# Reshaping a minibinder against an NADPH-dependent FMN reductase

The starting design was a 66-residue helical minibinder set against the NADPH-dependent FMN reductase of Aquitalea magnusonii. All structures and binding outcomes here were computed, and none was measured.

Target: MKQLLIVYASQTGHTLQLVDALCLPLLPLCAELHIHRLPAAEAGLDDLLAADAIVLATPENFGYMAGKVKDFFDRTYYPAQGKTEGLPYLMLVSAGNDGLGALQAMRRIACGYGWKEVLPPLLAQGEVLPQHRERAMELGELLAAGMLVGRW

Starting binder: QFFKIQFEKIKEAIPSDDEEADELLEELEKYVEEFDEDDDDDEEDRIEYLILKILLKLYLYIKKNQ

Predicted structure:
């Protein structure tokens, strides 16, 4: 049983729409893949250490990730040091602007953990449109495919 | 290298007279032969994603028939 951890923060529902879309094509895979979907405030070290891959989903607030996502990193970084090298990760960002502040900050932190960026991030600028949801679904399928066939 | 190894493993796991699986295996072989591990441009990413989708279909197909 492979474990997919999804750590998310959402205030207006935009980020949740991306997470919902990512998870939808994975429902038929429940015999092979467990989705552990947690608000960032509730996710911790034990959840991270059990993960075979992690999705980080956040709005961009003030050019940065949501505070609860940063708090997840603050609580888990040093306790996880040396224990999550090579963990596959994927980022989902909803933003009113370009979202690059959130993406770059999370990528820097993930690099510090030694995680592996196995797929390009999804940025949904403005309203969450059908093409954003379709891309989230595709990324979910690709992430799960790589997990199950042993690509990552 | 990884995809070539996975292709051979799956090919050995599937009966030679399975028409549905043969179509997927032919498609997989095509993209595995096109895939260049040393090239990391956007076209190689697209090929890799196609391979992963086909591998997942075959993985689930084999699991269903075990």
């Amino acid at each position: 049983m492979k474990q997919l951890l999804i750590v998310y923060a959402s205030q207006t529902g935009h980020t949740l729409q991306l997470v919902d879309a990512l998870c939808l094509p994975l429902l038929p895979l429940c015999a092979e893949l467990h989705i552990h979907r947690l608000p960032a405030a509730e996710a911790g070290l034990d959840d991270l250490l059990a993960a075979d891959a992690i999705v980080l989903a956040t709005p961009e607030n003030f050019g940065y990730m949501a505070g609860k996502v940063k708090d997840f990193f603050d609580r888990t970084y040093y306790p996880a040091q040396g224990k999550t090298e090579g963990l596959p990760y994927l980022m989902l960002v909803s933003a009113g602007n370009d979202g690059l502040g959130a993406l770059q900050a999370m990528r820097r932190i993930a690099c510090g953990y030694g995680w592996k960026e196995v797929l390009p991030p999804l940025l949904a600028q403005g309203e969450v449109l059908p093409q954003h949801r379709e891309r989230a679904m595709e990324l979910g399928e690709l992430l799960a495919a790589g997990m199950l066939v042993g690509r990552w | 290298q990884f995809f070539k190894i996975q292709f051979e493993k799956i090919k050995e796991a599937i009966p030679s007279d399975d028409e549905e699986a043969d179509e997927l295996l032919e498609e997989l072989e095509k993209y595995v032969e096109e895939f260049d591990e040393d090239d990391d441009d956007d076209e190689e990413d697209r090929i890799e994603y196609l391979i992963l989708k086909i591998l997942l279909k075959l993985y689930l197909y084999i699991k269903k028939n075990q």

The binder's third helix supplied most of the interface. Its Y49, L52, L55, L56, Y59 and L60 lay along a largely nonpolar target surface that included L119, L142, W152, V149, A145, L148 and L29. Binder E48, K53 and K63 formed salt bridges with target R151, E138 and E32, respectively. From the first helix, F2 covered target V149, G150 and R151, while F3 also leaned on R151.

Each design below was built from, and compared with, the best so far, called the template.

## Y59A and K63R

With Y59A and K63R, predicted affinity fell. R63 kept the salt bridge to target E32, but alanine lost the tyrosine's hydrogen bond to E32 and its contact with L148, the likelier cost. Binder L55 also left target V149.

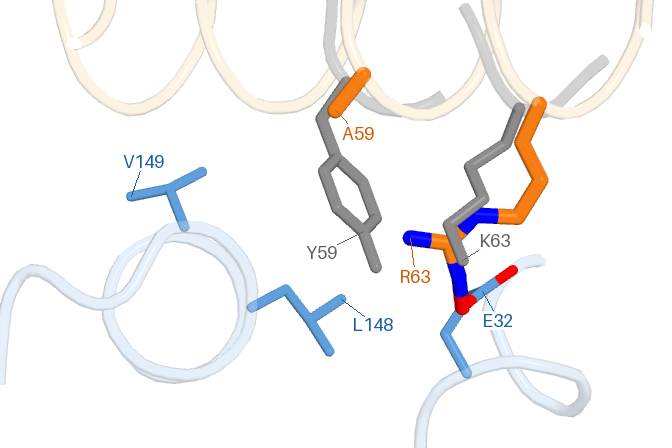
Y59A and K63R near target E32, L148 and V149, with old side chains gray, new ones orange and target residues blue. Throughout, dashed lines are the polar contacts of just the one model drawn; the description keeps to bonds found in a majority of the models.

## Y49A, L52F, L55Y and Y59L

Combining Y49A, L52F, L55Y and Y59L was computed to be highly unfavorable. The binder could not be placed reliably, so no contacts explain this remodelling of the third helix.

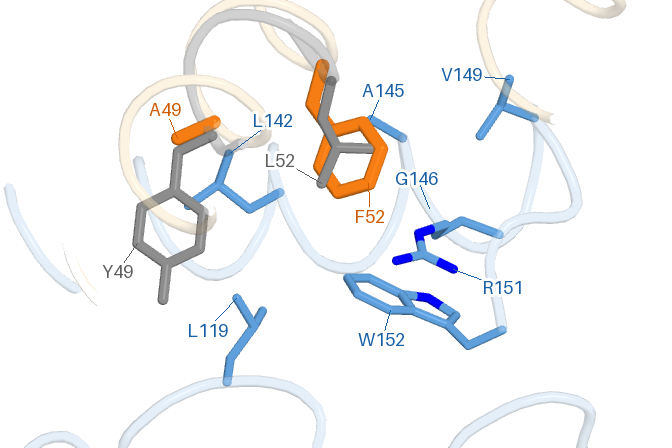
Y49A and L52F near target L119, L142 and W152.

## F2H and L52V

F2H with L52V greatly underperformed in silico. The more polar histidine only grazed target R151, while the shorter valine met A145 but lost L142 and W152. Both swaps gave up nonpolar contact, so either could have been responsible.

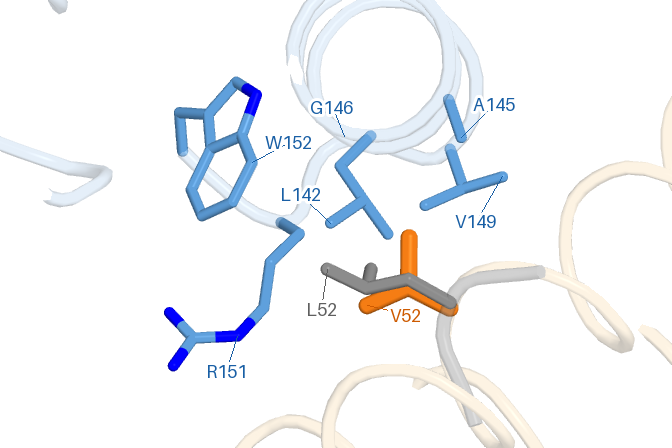
L52V near target L142, A145 and W152.

## F3M, E48Q and K63G

After F3M, E48Q and K63G, the modelled interaction got much weaker. Methionine hardly reached target R151, neutral glutamine reduced the salt bridge with R151 to a hydrogen bond, and glycine abandoned E32.

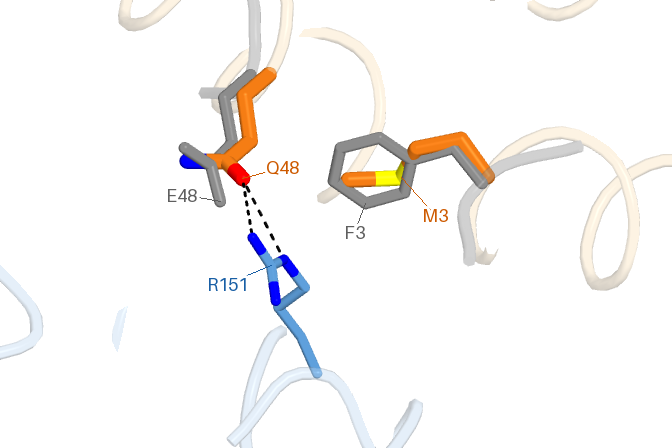
F3M and E48Q beside target R151.

## F2W, E48W, K53Y and L55V

The design carrying F2W, E48W, K53Y and L55V was far inferior by the score. Aromatic rings replaced the charges that had paired with target R151 and E138, but without a trustworthy binding position the cause stayed open.

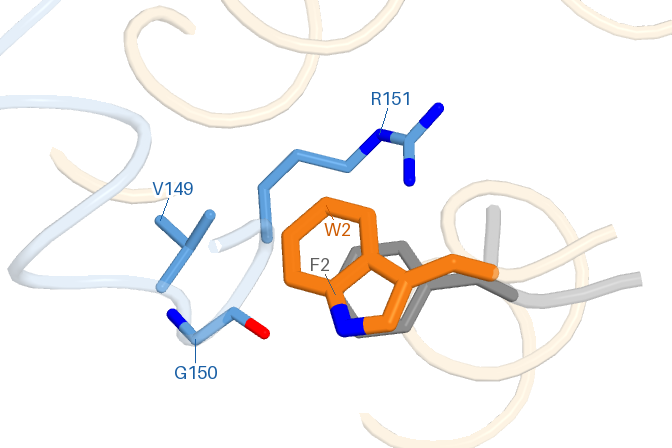
F2W, overlaid on the template's pose, near target V149, G150 and R151.

## Y49L and K63R

Y49L and K63R sharply lowered predicted affinity. Leucine touched target L142 but missed L119, suggesting that a ring was needed to span them. R63 still paired with target E32, although binder Y59 lost its hold on that residue.

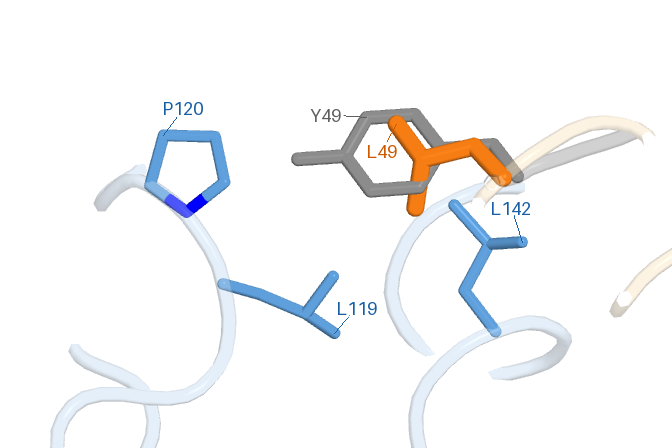
Y49L near target L119, P120 and L142.

## F2E, E48N, L55D and L56F

Together, F2E, E48N, L55D and L56F underperformed badly in silico. F56 reached beyond target A145 to L29, L148 and V149, and D55 took over the salt bridge to R151 from position 48. However, E2 made no lasting contact and binder F3 left R151, so new contacts came at the expense of the first helix.

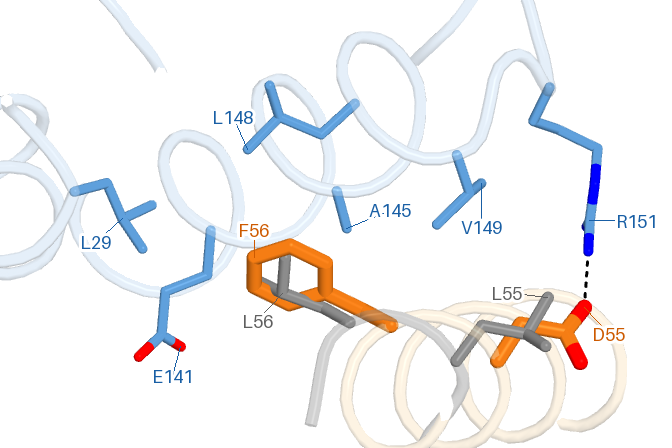
L55D and L56F near target L29, A145, V149 and R151.

## Y49W, L52W, L56I and Y59L

Y49W, L52W, L56I and Y59L made the modelled interaction far weaker, with no dependable placement. Two tryptophans a helical turn apart may have crowded the surface around target L142, but that is conjecture.

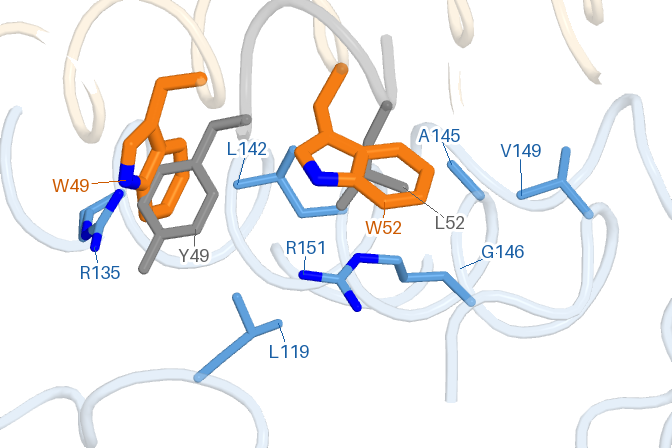
Y49W and L52W near target L119, L142 and R151.

## F2L and L55D

F2L plus L55D was inferior by the score. Leucine kept none of the phenylalanine's contacts, and binder F3 again left target R151. Aspartate only brushed target V149, a nonpolar neighbor with little to offer a charge.

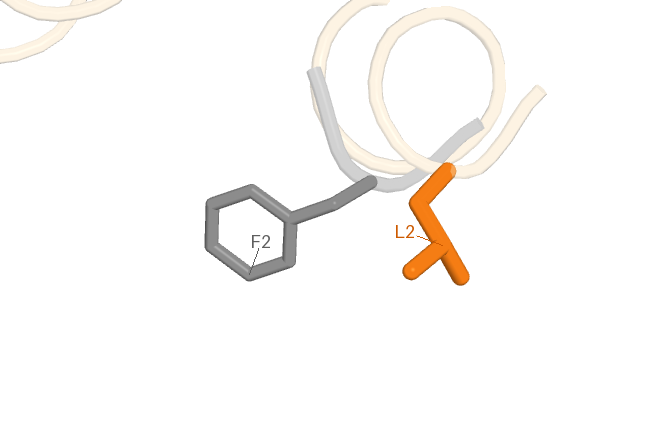
F2L, with the old binder overlaid on the new pose and no target residue near enough to draw.

## Y49F, L56Y and Y59L

With Y49F, L56Y and Y59L, predicted affinity rose, and this design became the template. F49 added target P120 to L119 and L142. Where L56 had touched only A145, tyrosine lay against P25, L29 and E141 and hydrogen-bonded to the P25 backbone. L59 gave up E32 but kept L148.

Y56 plausibly helped by combining a broad ring with a polar tip, though no design isolated it.

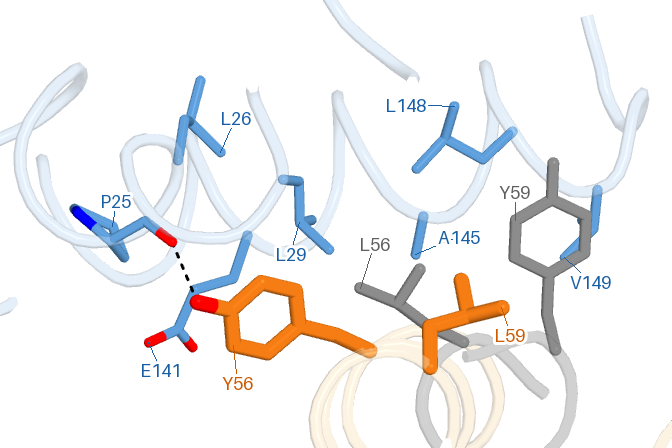
L56Y and Y59L near target P25, L29, E141 and L148.

## L50K and K63A

L50K and K63A outperformed the template in silico and were carried forward. Position 50 stayed clear of the target, while A63 surrendered the E32 salt bridge and only skimmed P28 and L29. Elsewhere, binder E37 paired with target R151 and binder E44 with R135. The benefit may have been indirect, and the E32 bridge appeared dispensable.

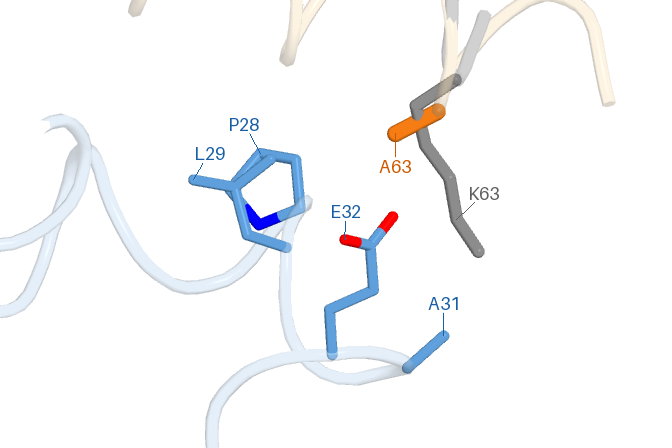
K63A near target P28, L29 and E32.

## F2I, F3L, F35Y and K53R

The set F2I, F3L, F35Y and K53R was computed to be strongly unfavorable. I2 lost target V149, L3 kept R151, and Y35, in a loop, made no stable contact. R53 retained the E138 salt bridge but approached target R135, possibly adding repulsion between like charges.

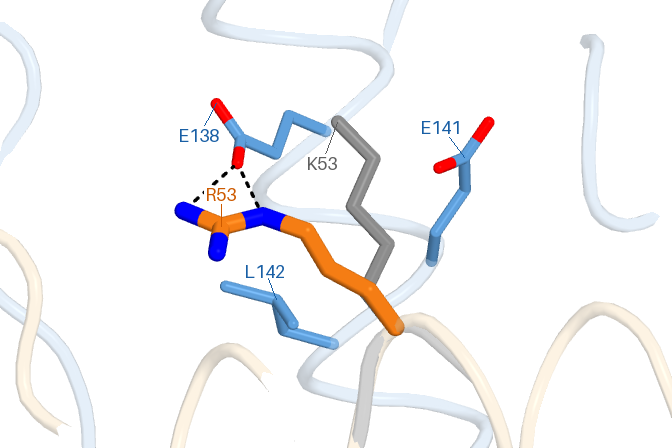
K53R near target E138, E141 and L142.

## E37H, L52I and L60E

Predicted affinity dropped steeply with E37H, L52I and L60E. H37 lost the salt bridge to target R151, and charged E60 left P28. I52 kept A145 and W152 and gained L142, while binder F49 lost L142. Branched isoleucine may have shifted the helix, though the other swaps could also explain the drop.

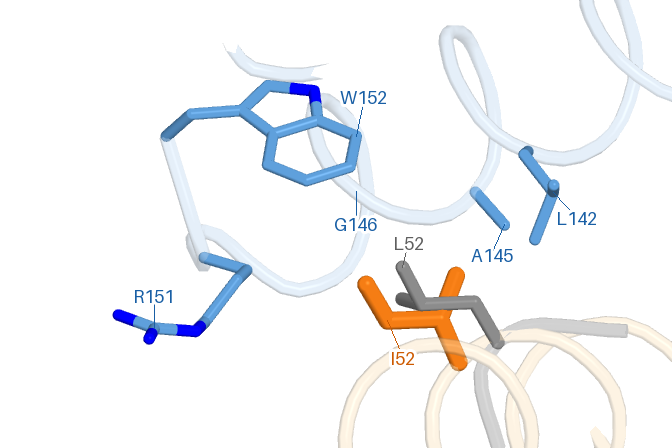
L52I near target L142, A145 and W152.

## F49L and L59W

F49L with L59W was markedly inferior by the score. Leucine at 49 again reached only target L142, losing L119 and P120. The bulky W59 traded A145 for E32 while keeping L148, and the salt bridges from binder E37 and E44 disappeared.

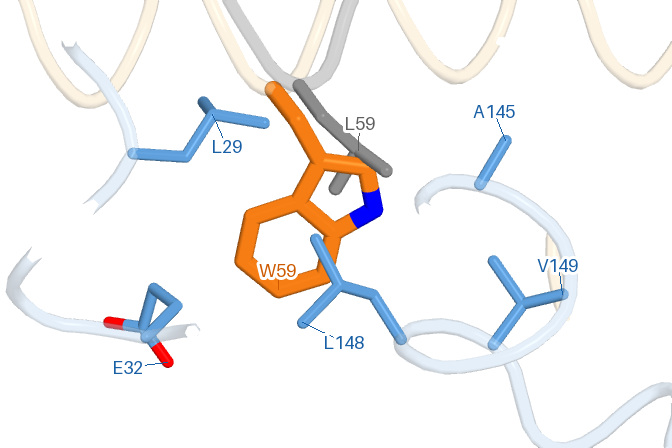
L59W near target E32, A145 and L148.

## Q6Y, E44Y, R46G and L59F

Q6Y, E44Y, R46G and L59F weakened the modelled interaction. Y6 kept the glutamine's contact with target V149, and F59 added V149 to A145 and L148. Y44 lost the R135 salt bridge and G46 a faint touch on V118. Glycine may also have loosened the third helix.

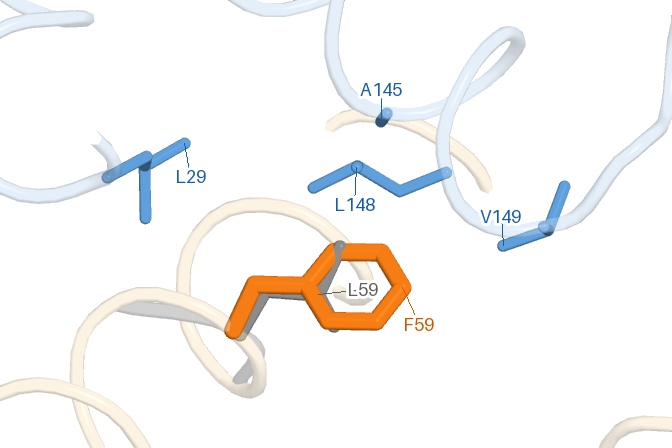
L59F near target A145, L148 and V149.

## F2M, E44F, K53S and L59S

F2M, E44F, K53S and L59S underperformed by a wide margin in silico. Methionine held target R151 but not V149 or G150. F44 and S53 forfeited the salt bridges to R135 and E138, and the small, polar S59 no longer covered A145 and scarcely met L148.

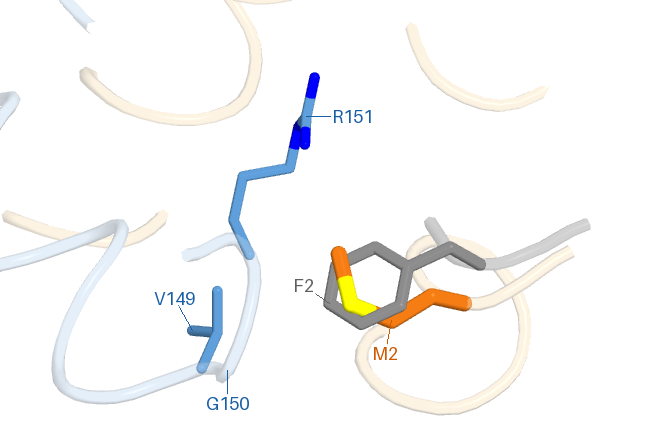
F2M near target V149, G150 and R151.

## F35W, E44N, F49W and L60A

F35W, E44N, F49W and L60A were computed to be favorable, giving a new template. W49 spanned target L119, P120 and L142, as phenylalanine had, perhaps covering them more fully. W35 remained at the fringe of R151, and A60 lost P28.

The salt bridges from binder positions 37 and 44 both vanished, so neither seemed essential. Y49W had appeared in a losing design alongside L52W, a reminder that a swap cannot be judged apart from its companions.

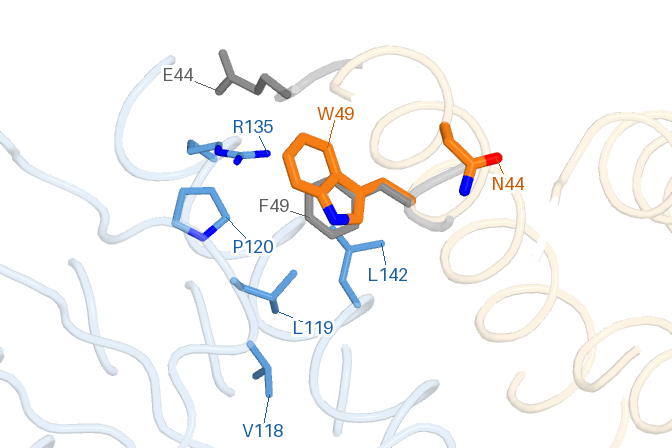
E44N and F49W near target L119, P120, R135 and L142.

## Q6K, E48D, L52R and Y56S

Under Q6K, E48D, L52R and Y56S, predicted affinity plunged, and the binder's placement was uncertain. The swaps put a charge where leucine had met target L142, A145 and W152, removed the ring beside P25 and shortened the acid facing R151. Any of these could have hurt.

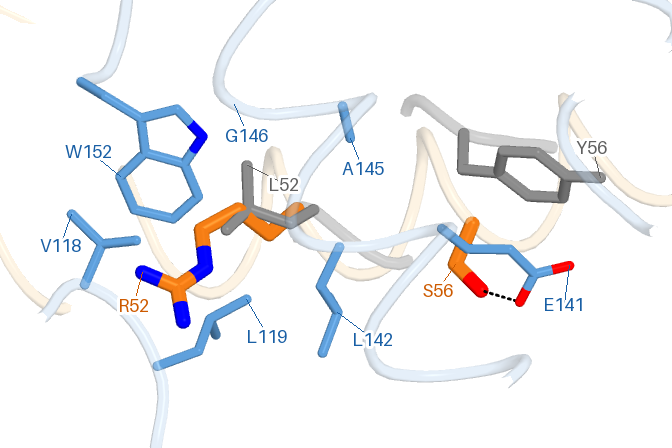
L52R and Y56S near target E141, L142, A145 and W152.

## Q1G, I5V and A60V

Q1G, I5V and A60V left predicted affinity essentially unchanged, and the template stayed. Positions 1 and 5 remained away from the target. V60 settled against target P28 and L29, but the added contact brought no evident net gain.

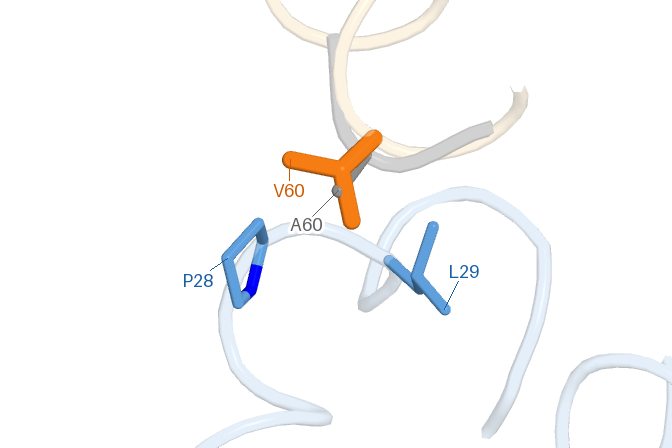
A60V beside target P28 and L29.

## What the predictions favor

The best design was the template made with F35W, E44N, F49W and L60A, which also inherited L50K, L56Y, Y59L and K63A. It was far superior to the start by the score, and its interface was modelled with confidence.

Final binder: QFFKIQFEKIKEAIPSDDEEADELLEELEKYVEEWDEDDDDDENDRIEWKILKILYKLLAYIAKNQ

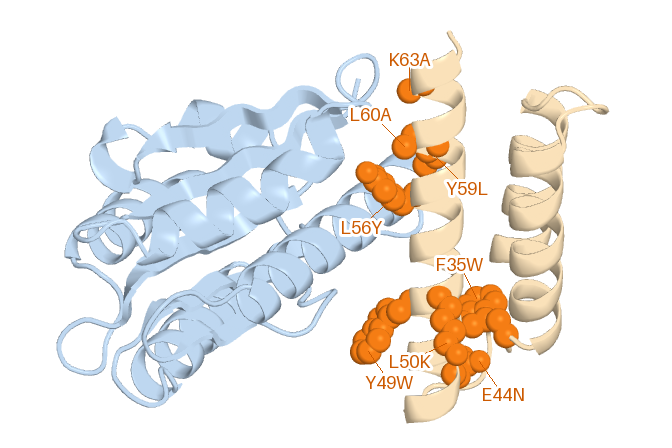
The final complex, with the target pale blue, the binder pale orange and side chains changed from the start as orange spheres.

Because swaps always came in groups, preferences at single positions are inferences. The predictions favored an aromatic ring at binder position 49 across target L119, P120 and L142, and tyrosine at 56 to cover P25 and L29 and bond to the backbone. Between them, leucine suited position 52 against L142, A145 and W152. Leucines at 55 and 59 met target V149 and L148, while F2 and F3 covered the end of the target chain around R151.

The lasting charge pairs were binder E48 with target R151 and binder K53 with target E138. Positions 44, 60 and 63 could give up their contacts. The predictions argued against replacing F2 or L52, shrinking position 49 to leucine, removing those lasting charge pairs, or putting charges against the nonpolar patch.